# Fitting a nanobody to a helical face of truncated hemoglobin GlbN

A helical surface that mixes acidic side chains with nonpolar ones poses an awkward chemical problem. A binder has to cover the greasy parts without stripping water from nearby carboxylates and leaving them unpaired. That was the task here for a nanobody (VHH) against the group 1 truncated hemoglobin GlbN from Roseovarius aestuarii.

Target sequence: MMYRKSSFLSSAFAGLSLFMFTLTTPLPAVAQDRSLYERLGGYDAISAVVDDFAGKLFEDEVVGKRFFGMGDDTRASFRQKNKNLVCIATGGPCKVISRPADVVHGGLGITASEFDIVAGHLSDTLNSFNVPEQEQEELMAIIASLRPDIVEVEDE

Starting nanobody: EVQLVESGGGLVQPGGSLRLSCAASGRTDGSRGMGWFRQAPGKGRELVASISRSNGRTYYPDSVEGRFTISRDNAKRMVYLQMNSLRAEDTAVYYCAAWERLGPSYYSFYWGQGTQVTVSS

Structure prediction before any mutation:
């Protein structure tokens, strides 16, 4: 009677990276981890995503009311602040240009339902830009980290 | 309506290990991913590990990579965080979180209550 365990074939490349400083043929292919910023396509890609996302928020029947009365300059500022936020949060070279999320949102009474709608619009934008699933999940995890600072009313 | 309950926190010496557990209950069929976050006193909440539902891919920030490992047991509806080579700066409340898409333009996030990890001599 033979008992066999399934063994997990793991290719463990020794983590020794000996990179000579000069152009040489690479020894074992070591995948270079790129930042989420780079994997999303850098600033121009992030800018396009944020512009599309913001447009959806401005037109949404529920959350769009939060933007009622904002002129073009204020809406442009909103887009720019979000571009910088995403750039920084994904490991890009941008600078902080806004106050912390809990300060910006404090006193507005943002509900859990409103936050979920905003996150849904971001997810829809990422889908329409064909962002791969892994990059979408990493960005949505970042958004999840902001929820405690933004939501003031649990309305479920 | 996902409920998440963390356990396994405690006091540990530098260089030690802990394993955190997160029990998930309720509807989880829509989850896109789960993860662990931590919040030290006076700091913002940061992601320390995530795992994708669909393909099991993991992500770690540089501060914990090589020391922390997230894993999932779907049959038990559990997510784990193995923390090795712990340092004083790992002291924080650790939160389990899940996120899922519930419909067009609607995305939901769920959090546990947190479990304290203290790394101290």
């Amino acid at each position: 009677m033979m008992y066999r365990k399934s063994s997990f074939l793991s290719s463990a490349f020794a983590g020794l990276s000996l990179f000579m400083f000069t152009l040489t043929t690479p020894l074992p292919a070591v995948a270079q981890d790129r930042s989420l910023y780079e994997r999303l396509g850098g600033y121009d890609a992030i800018s396009a995503v944020v512009d599309d996302f913001a447009g959806k928020l401005f037109e949404d029947e529920v959350v769009g009311k939060r933007f009622f009365g904002m002129g073009d300059d204020t809406r442009a500022s909103f887009r720019q602040k979000n571009k910088n936020l995403v750039c920084i949060a994904t490991g890009g070279p941008c600078k902080v240009i806004s106050r912390p999320a809990d300060v910006v949102h404090g006193g507005l009474g943002i509900t859990a339902s409103e936050f979920d709608i905003v996150a849904g619009h971001l997810s829809d934008t990422l889908n329409s830009f064909n962002v791969p699933e892994q990059e979408q999940e990493e960005l949505m995890a970042i958004i999840a980290s902001l929820r405690p600072d933004i939501v003031e009313v649990e309305d479920e | 309506e996902v409920q998440l309950v963390e356990s396994g926190g405690g006091l540990v010496q530098p260089g030690g290990s802990l394993r955190l557990s997160c029990a998930a209950s309720g509807r989880t069929d829509g989850s896109r991913g789960m993860g662990w976050f931590r919040q030290a006193p006076g700091k913002g909440r940061e992601l320390v590990a995530s795992i994708s539902r669909s393909n099991g891919r993991t992500y770690y920030p540089d501060s914990v990579e090589g020391r922390f490992t997230i894993s999932r047991d779907n049959a038990k509806r559990m997510v784990y965080l193995q923390m090795n080579s712990l340092r004083a700066e790992d002291t924080a409340v650790y939160y389990c979180a899940a996120w899922e898409r519930l419909g067009p333009s609607y995305y939901s996030f769920y959090w546990g209550q947190g479990t304290q990890v203290t790394v101290s001599s």

Every structure and outcome below was computed, and none was tested at the bench. Residues are numbered sequentially along each chain, not by an antibody scheme. A script chose the replacements, and each design was built on and compared with the baseline, meaning the best design up to that point.

## R32F, S54Y and T58A

The first design combined R32F in CDR1 with S54Y and T58A in CDR2, and predicted binding was weaker. The replacements removed a positive charge and added two aromatic rings. Neither this design nor the starting nanobody docked convincingly, so contacts could not explain the difference.

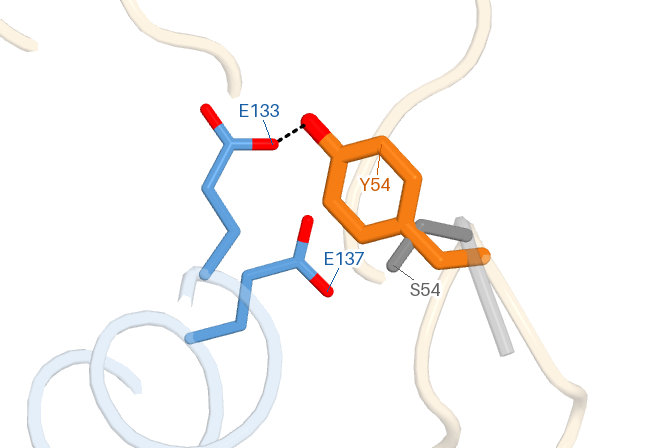
S54Y near target Glu133 and Glu137, with the old binder laid onto the new pose; the old side chain is gray, the new one orange and target residues blue. Throughout, dashed lines are the polar contacts of just the one model drawn; the discussion ignores those that don't recur across predictions.

## S105A, Y107L and F109L

Making S105A, Y107L and F109L together in CDR3 also weakened predicted binding. The loop lost a serine hydroxyl and traded two flat rings for branched aliphatic side chains. There was still no reliable binding mode, and no single replacement could be blamed.

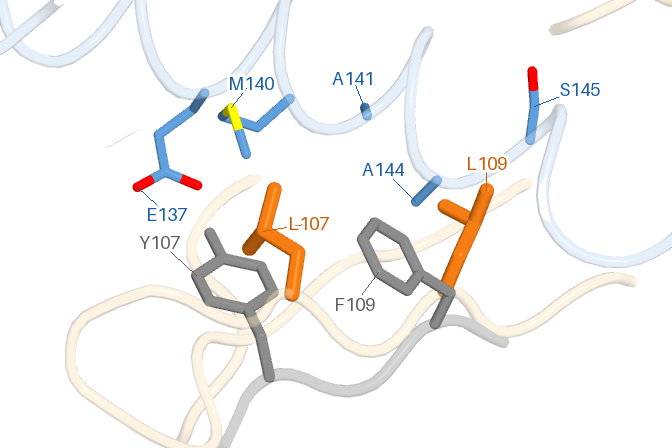
Y107L and F109L with target Glu137, Met140, Ala141 and Ala144, the old binder overlaid on the new pose.

## S52K

With S52K in CDR2, predicted binding was weaker again. Lysine might seem a natural partner for an acidic surface, but the added charge did not give the nanobody a defined position on the target. The starting sequence remained the baseline.

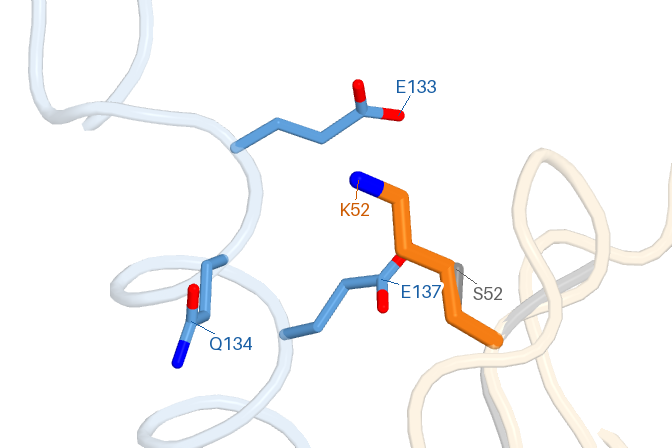
S52K beside target Glu133, Gln134 and Glu137, the old binder overlaid on the new pose.

## Y106R

The CDR3 replacement Y106R made predicted binding stronger and was carried forward. A credible pose appeared for the first time, although the new arginine only grazed target Gly120. Its charge may have suited the acidic surroundings, but such slight contact did not explain the gain.

Other binder residues made the substantial contacts. Tyr107 and Phe109 lay against a largely nonpolar patch, Arg101 and Ser105 engaged target Asp124, and Arg32 reached target Gln136 and Glu137.

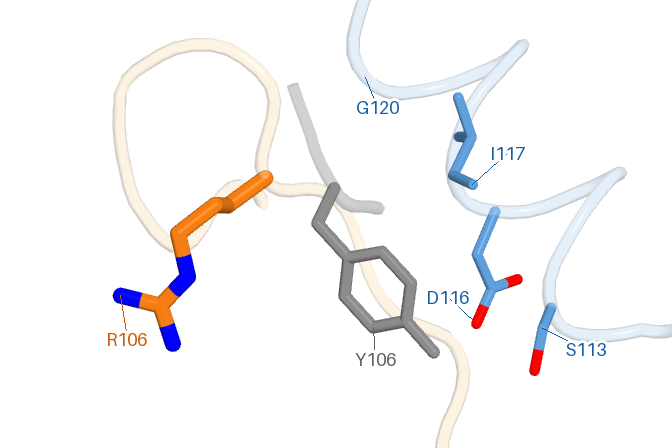
Y106R with target Ser113, Asp116, Ile117 and Gly120.

## G103L

On this new baseline, G103L in CDR3 gave weaker predicted binding. Neither glycine nor leucine made a lasting contact with the target. Elsewhere, binder Arg106 gained packing against target Asp116, and binder Tyr107 gained a backbone-to-backbone hydrogen bond with the same residue. Since these additions could not account for a loss, one possibility is that the loop benefited from glycine's conformational freedom.

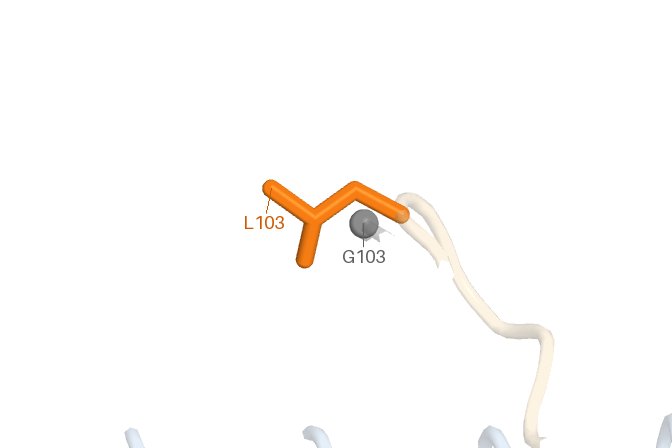
G103L, with no target residue near enough to be drawn.

## R101L

Predicted binding fell with R101L in CDR3. Arg101 had formed a hydrogen bond to target Ser123 and a salt bridge with target Asp124. Leucine can supply neither, and the pose became uncertain, suggesting that these polar links helped to position the loop.

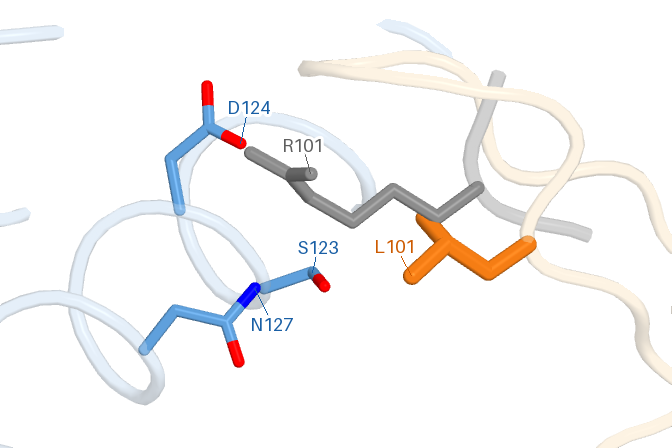
R101L next to target Ser123, Asp124 and Asn127.

## F109W

Enlarging a CDR3 ring through F109W weakened predicted binding. Phe109 had rested against target Phe115, Ala119 and Ala144, whereas the tryptophan design had no dependable pose. Alanines on a helix leave room for a ring to lie close, but the larger indole may have exceeded that room.

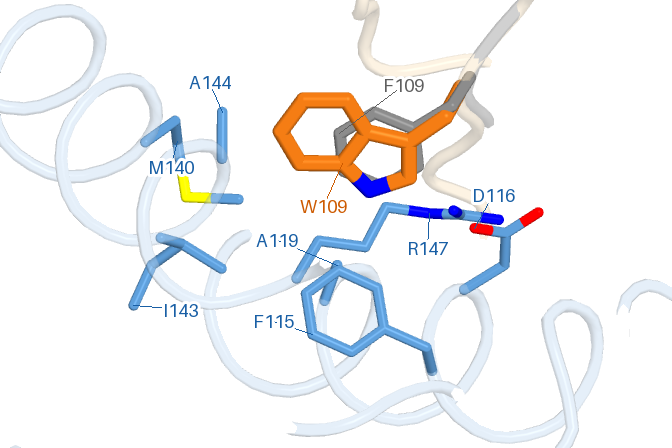
F109W among target Phe115, Ala119, Met140, Ile143 and Ala144.

## Y107N

Y107N, also in CDR3, made predicted binding far weaker. The tyrosine had covered target Ala119, Ser123 and Met140, and without it the nanobody no longer settled in a clear position. Asparagine is short and polar, and probably could not replace the ring's broad packing surface.

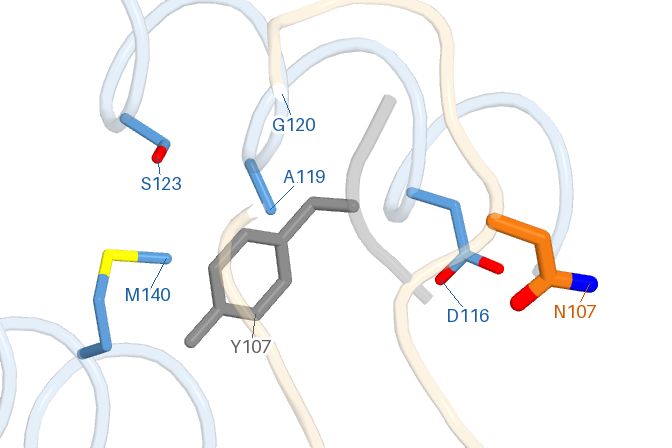
Y107N laid onto the earlier pose, with target Asp116, Ala119, Ser123 and Met140.

## F109N

Predicted binding was also far weaker for F109N in CDR3. An amide took the place of the ring that had met target Phe115, Ala119 and Ala144, and the defined pose was lost. Such nonpolar side chains offer an amide nothing in exchange for its water. Taken with F109W, this suggested that both size and hydrophobicity mattered here.

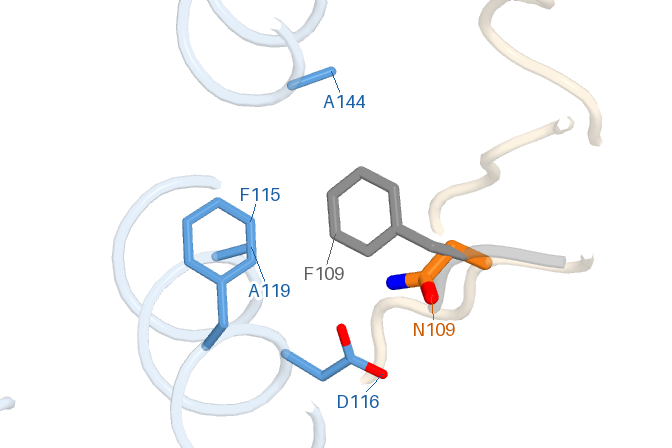
F109N laid onto the earlier pose, with target Phe115, Asp116, Ala119 and Ala144.

## R32K, R101W and F109L

Combining R32K in CDR1 with R101W and F109L in CDR3 caused a large drop in predicted binding. In the baseline, binder Arg32 hydrogen-bonded to target Gln136 and leaned on target Glu137. This design altered that residue, removed the salt bridge partner of target Asp124 and took away the ring at binder position 109. It could not be placed reliably, and the cost could not be divided among the replacements.

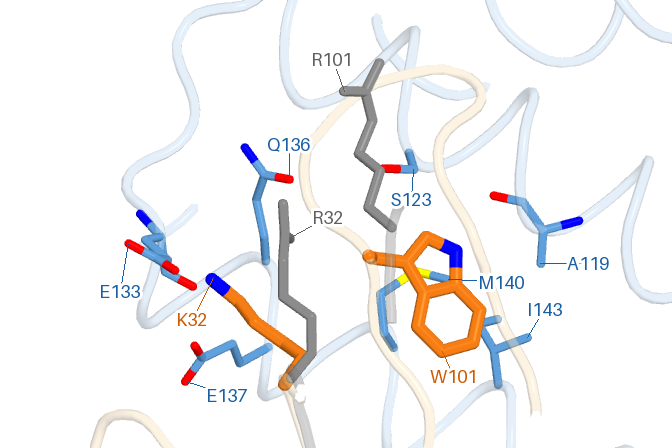
R101W and R32K laid onto the earlier pose, with target Ser123, Gln136, Glu137 and Met140.

## S105N

S105N in CDR3 left predicted binding about the same. Serine had made both a backbone and a side-chain hydrogen bond with target Asp124. Asparagine kept the backbone bond and exchanged the other for a hydrogen bond and packing with target His121. The trade appeared to be even, and the baseline kept its serine.

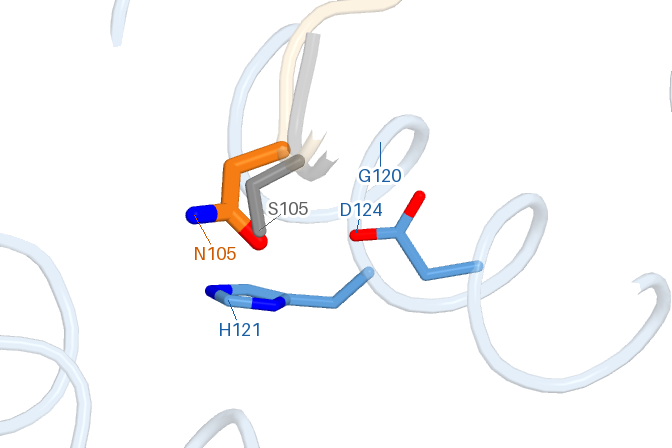
S105N with target Gly120, His121 and Asp124.

## N55T

Predicted binding was essentially unchanged by N55T in CDR2. Asparagine and threonine each just brushed target Gln134, so swapping these small polar residues probably put little at stake. The replacement was not kept.

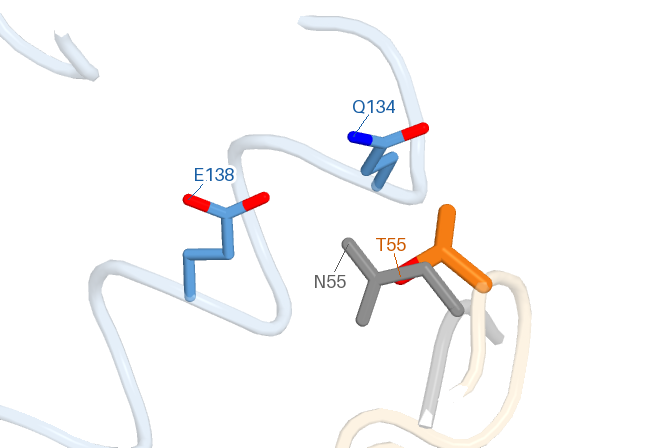
N55T near target Gln134 and Glu138.

## R32N, R101H and P104N

A design carrying R32N in CDR1 plus R101H and P104N in CDR3 had far weaker predicted binding. Both arginines gave way to shorter, largely uncharged residues, which would be less able to reach target Gln136, Glu137, Ser123 and Asp124. Binder Pro104 had made only glancing contact with target Asp124, though it may have stiffened the loop. No trustworthy pose remained to show which loss mattered most.

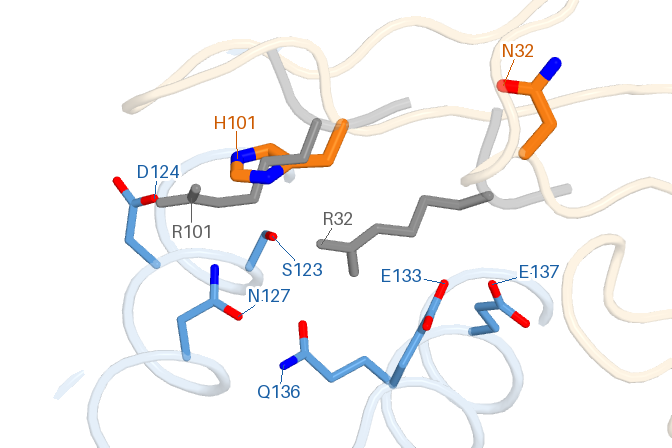
R101H and R32N with target Ser123, Asp124, Gln136 and Glu137.

## S50Y, P104V and Y107T

S50Y in CDR2, together with P104V and Y107T in CDR3, greatly weakened predicted binding. The docking again became uncertain. Binder Ser50 had no consistent target contact and Pro104 very little, so the loss of the Tyr107 ring was a plausible cause, in line with Y107N. The other two replacements could also have contributed.

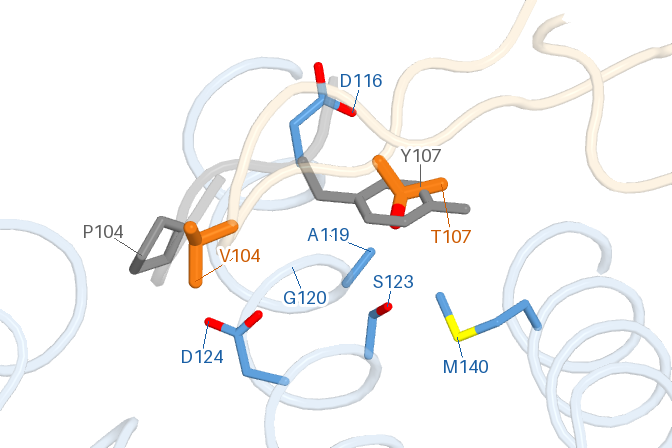
Y107T and P104V with target Ala119, Ser123, Asp124 and Met140.

## Y59N

With Y59N in CDR2, predicted binding became far stronger, and this design took over as the baseline. Tyr59 had no persistent contact with the target, and asparagine only skimmed target Glu138. However, the nanobody shifted, and its Trp99 gained a hydrogen bond to the backbone of target Glu137 as well as packing against target Met140. The benefit therefore seemed indirect, with the smaller side chain perhaps allowing a better seating of CDR3.

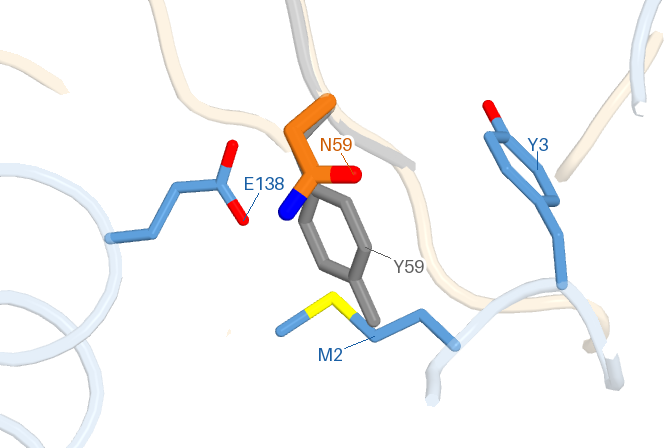
Y59N with target Met2, Tyr3 and Glu138, the old binder overlaid on the new pose.

## Y107F

Y107F removed a single hydroxyl from CDR3, and predicted binding was far weaker. Phenylalanine still covered target Ala119, Ser123 and Met140, but binder Trp99 lost its newly gained contacts with the target's Glu137 backbone and Met140. Ring packing alone was evidently not enough at position 107. The hydroxyl may have supported the arrangement around Trp99, although the contacts did not show how.

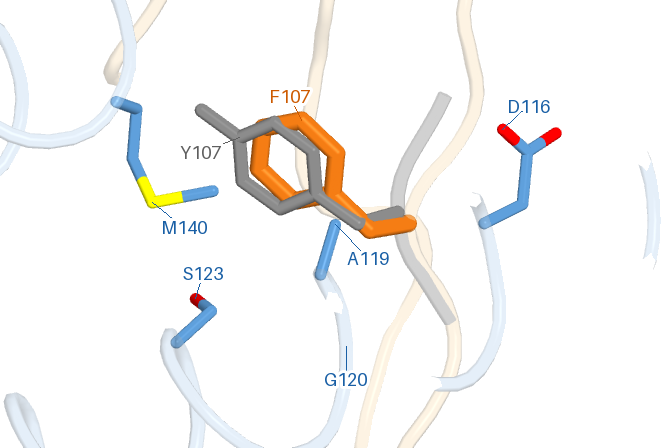
Y107F against target Asp116, Ala119, Ser123 and Met140.

## N55D, W99Y and R101K

Predicted binding dropped steeply when N55D in CDR2 was joined with W99Y and R101K in CDR3. Binder Asp55 lost the faint contact with target Gln134. Binder Tyr99 still touched target Ala141, but lacked tryptophan's contacts with Met140 and the Glu137 backbone. Binder Lys101 preserved the salt bridge to target Asp124 without the hydrogen bond to Ser123.

Elsewhere, binder Ser105 gained a hydrogen bond to target His121, while binder Phe109 parted from target Ile143. Several modest losses may have added up, even though each replacement looked conservative.

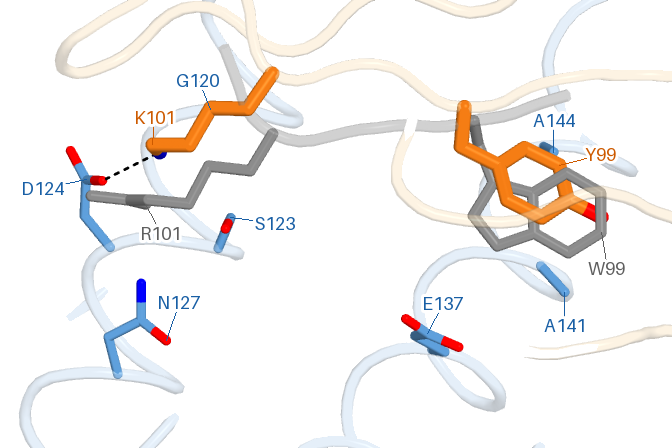
R101K and W99Y with target Ser123, Asp124, Glu137 and Ala141.

## S52L, R53W and R106Y

S52L and R53W in CDR2, along with the reversion R106Y in CDR3, strengthened predicted binding, and all three were kept. Binder Ser52 had hydrogen-bonded to target Glu137. Leucine instead lay against target Glu133, Gln134 and Glu137, plausibly using the methylene groups of those long polar side chains. Binder Arg53 had only grazed Glu137, and tryptophan there made no stable contact. The restored binder Tyr106 packed against target Asp116 and Ile117, where arginine had merely brushed Gly120.

Binder Tyr107 gained a backbone-to-backbone hydrogen bond with target Asp116 and a hydrogen bond to target Glu137. Binder Trp99 switched its hydrogen bond from the backbone of Glu137 to the side chain and let go of target Met140. No replacement could be credited alone, but arginine at position 106 was clearly dispensable in this setting.

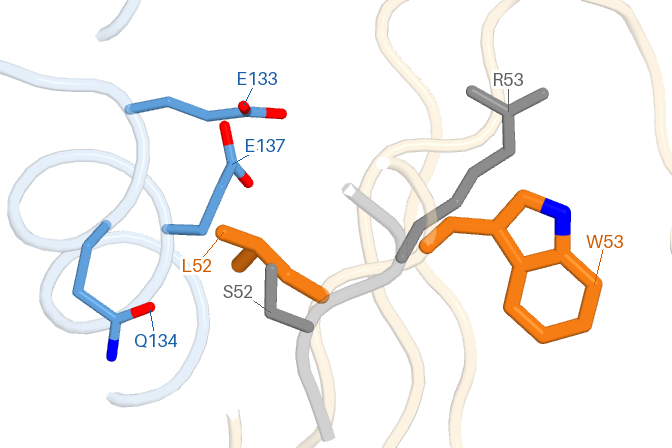
S52L and R53W beside target Glu133, Gln134 and Glu137.

## The resulting nanobody

That last design was the best overall, with far stronger predicted binding than the start and a confidently modelled interface. Because position 106 had returned to tyrosine, its net replacements were S52L, R53W and Y59N.

Final sequence: EVQLVESGGGLVQPGGSLRLSCAASGRTDGSRGMGWFRQAPGKGRELVASILWSNGRTNYPDSVEGRFTISRDNAKRMVYLQMNSLRAEDTAVYYCAAWERLGPSYYSFYWGQGTQVTVSS

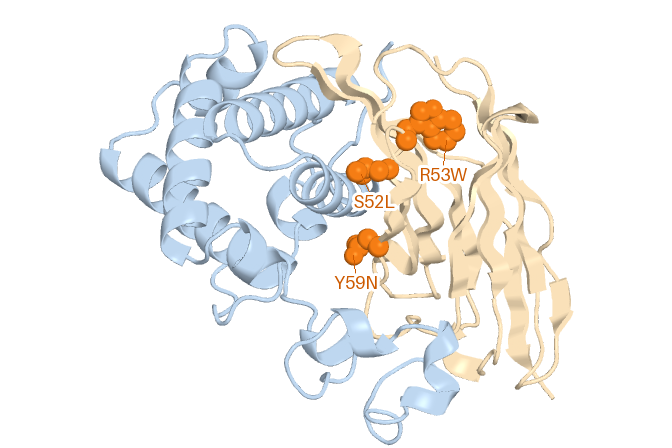
The whole final complex, with the target pale blue, the binder pale orange and the side chains that differ from the start as orange spheres.

## What this target wants from a binder

The predictions favored aromatic CDR3 residues over the nonpolar part of the helices. Binder Phe109 covered target Phe115, Ala119, Ile143, Ala144 and Arg147, while binder Tyr107 covered Ala119, Ser123 and Met140 and did best with both its ring and its hydroxyl. Binder Trp99 and Tyr106 added further packing. The framework's Phe37, Arg45, Leu47 and Trp111 extended the interface along target Ala141 to Pro148, although they were never varied.

Around this core, the favored designs gave the target's acids polar partners. Target Asp124 paired with binder Arg101 and Ser105, and target Glu137 with binder Arg32, Trp99 and Tyr107. Target Asp116 and Glu133 took hydrogen bonds from binder Ser108 and Ser54, respectively. In CDR2, asparagine was much preferred to tyrosine at 59, and leucine at 52 belonged to the best combination. Threonine at 55 and asparagine at 105 were tolerated.

The predictions argued against leucine at binder positions 101 or 103, tryptophan or asparagine at 109, and any of the tested substitutes for Tyr107. Nor did they support adding positive charge just because the surface is acidic, since S52K weakened predicted binding and the best design gave up two arginines. The arginines most worth keeping appeared to be those with a specific partner on the target.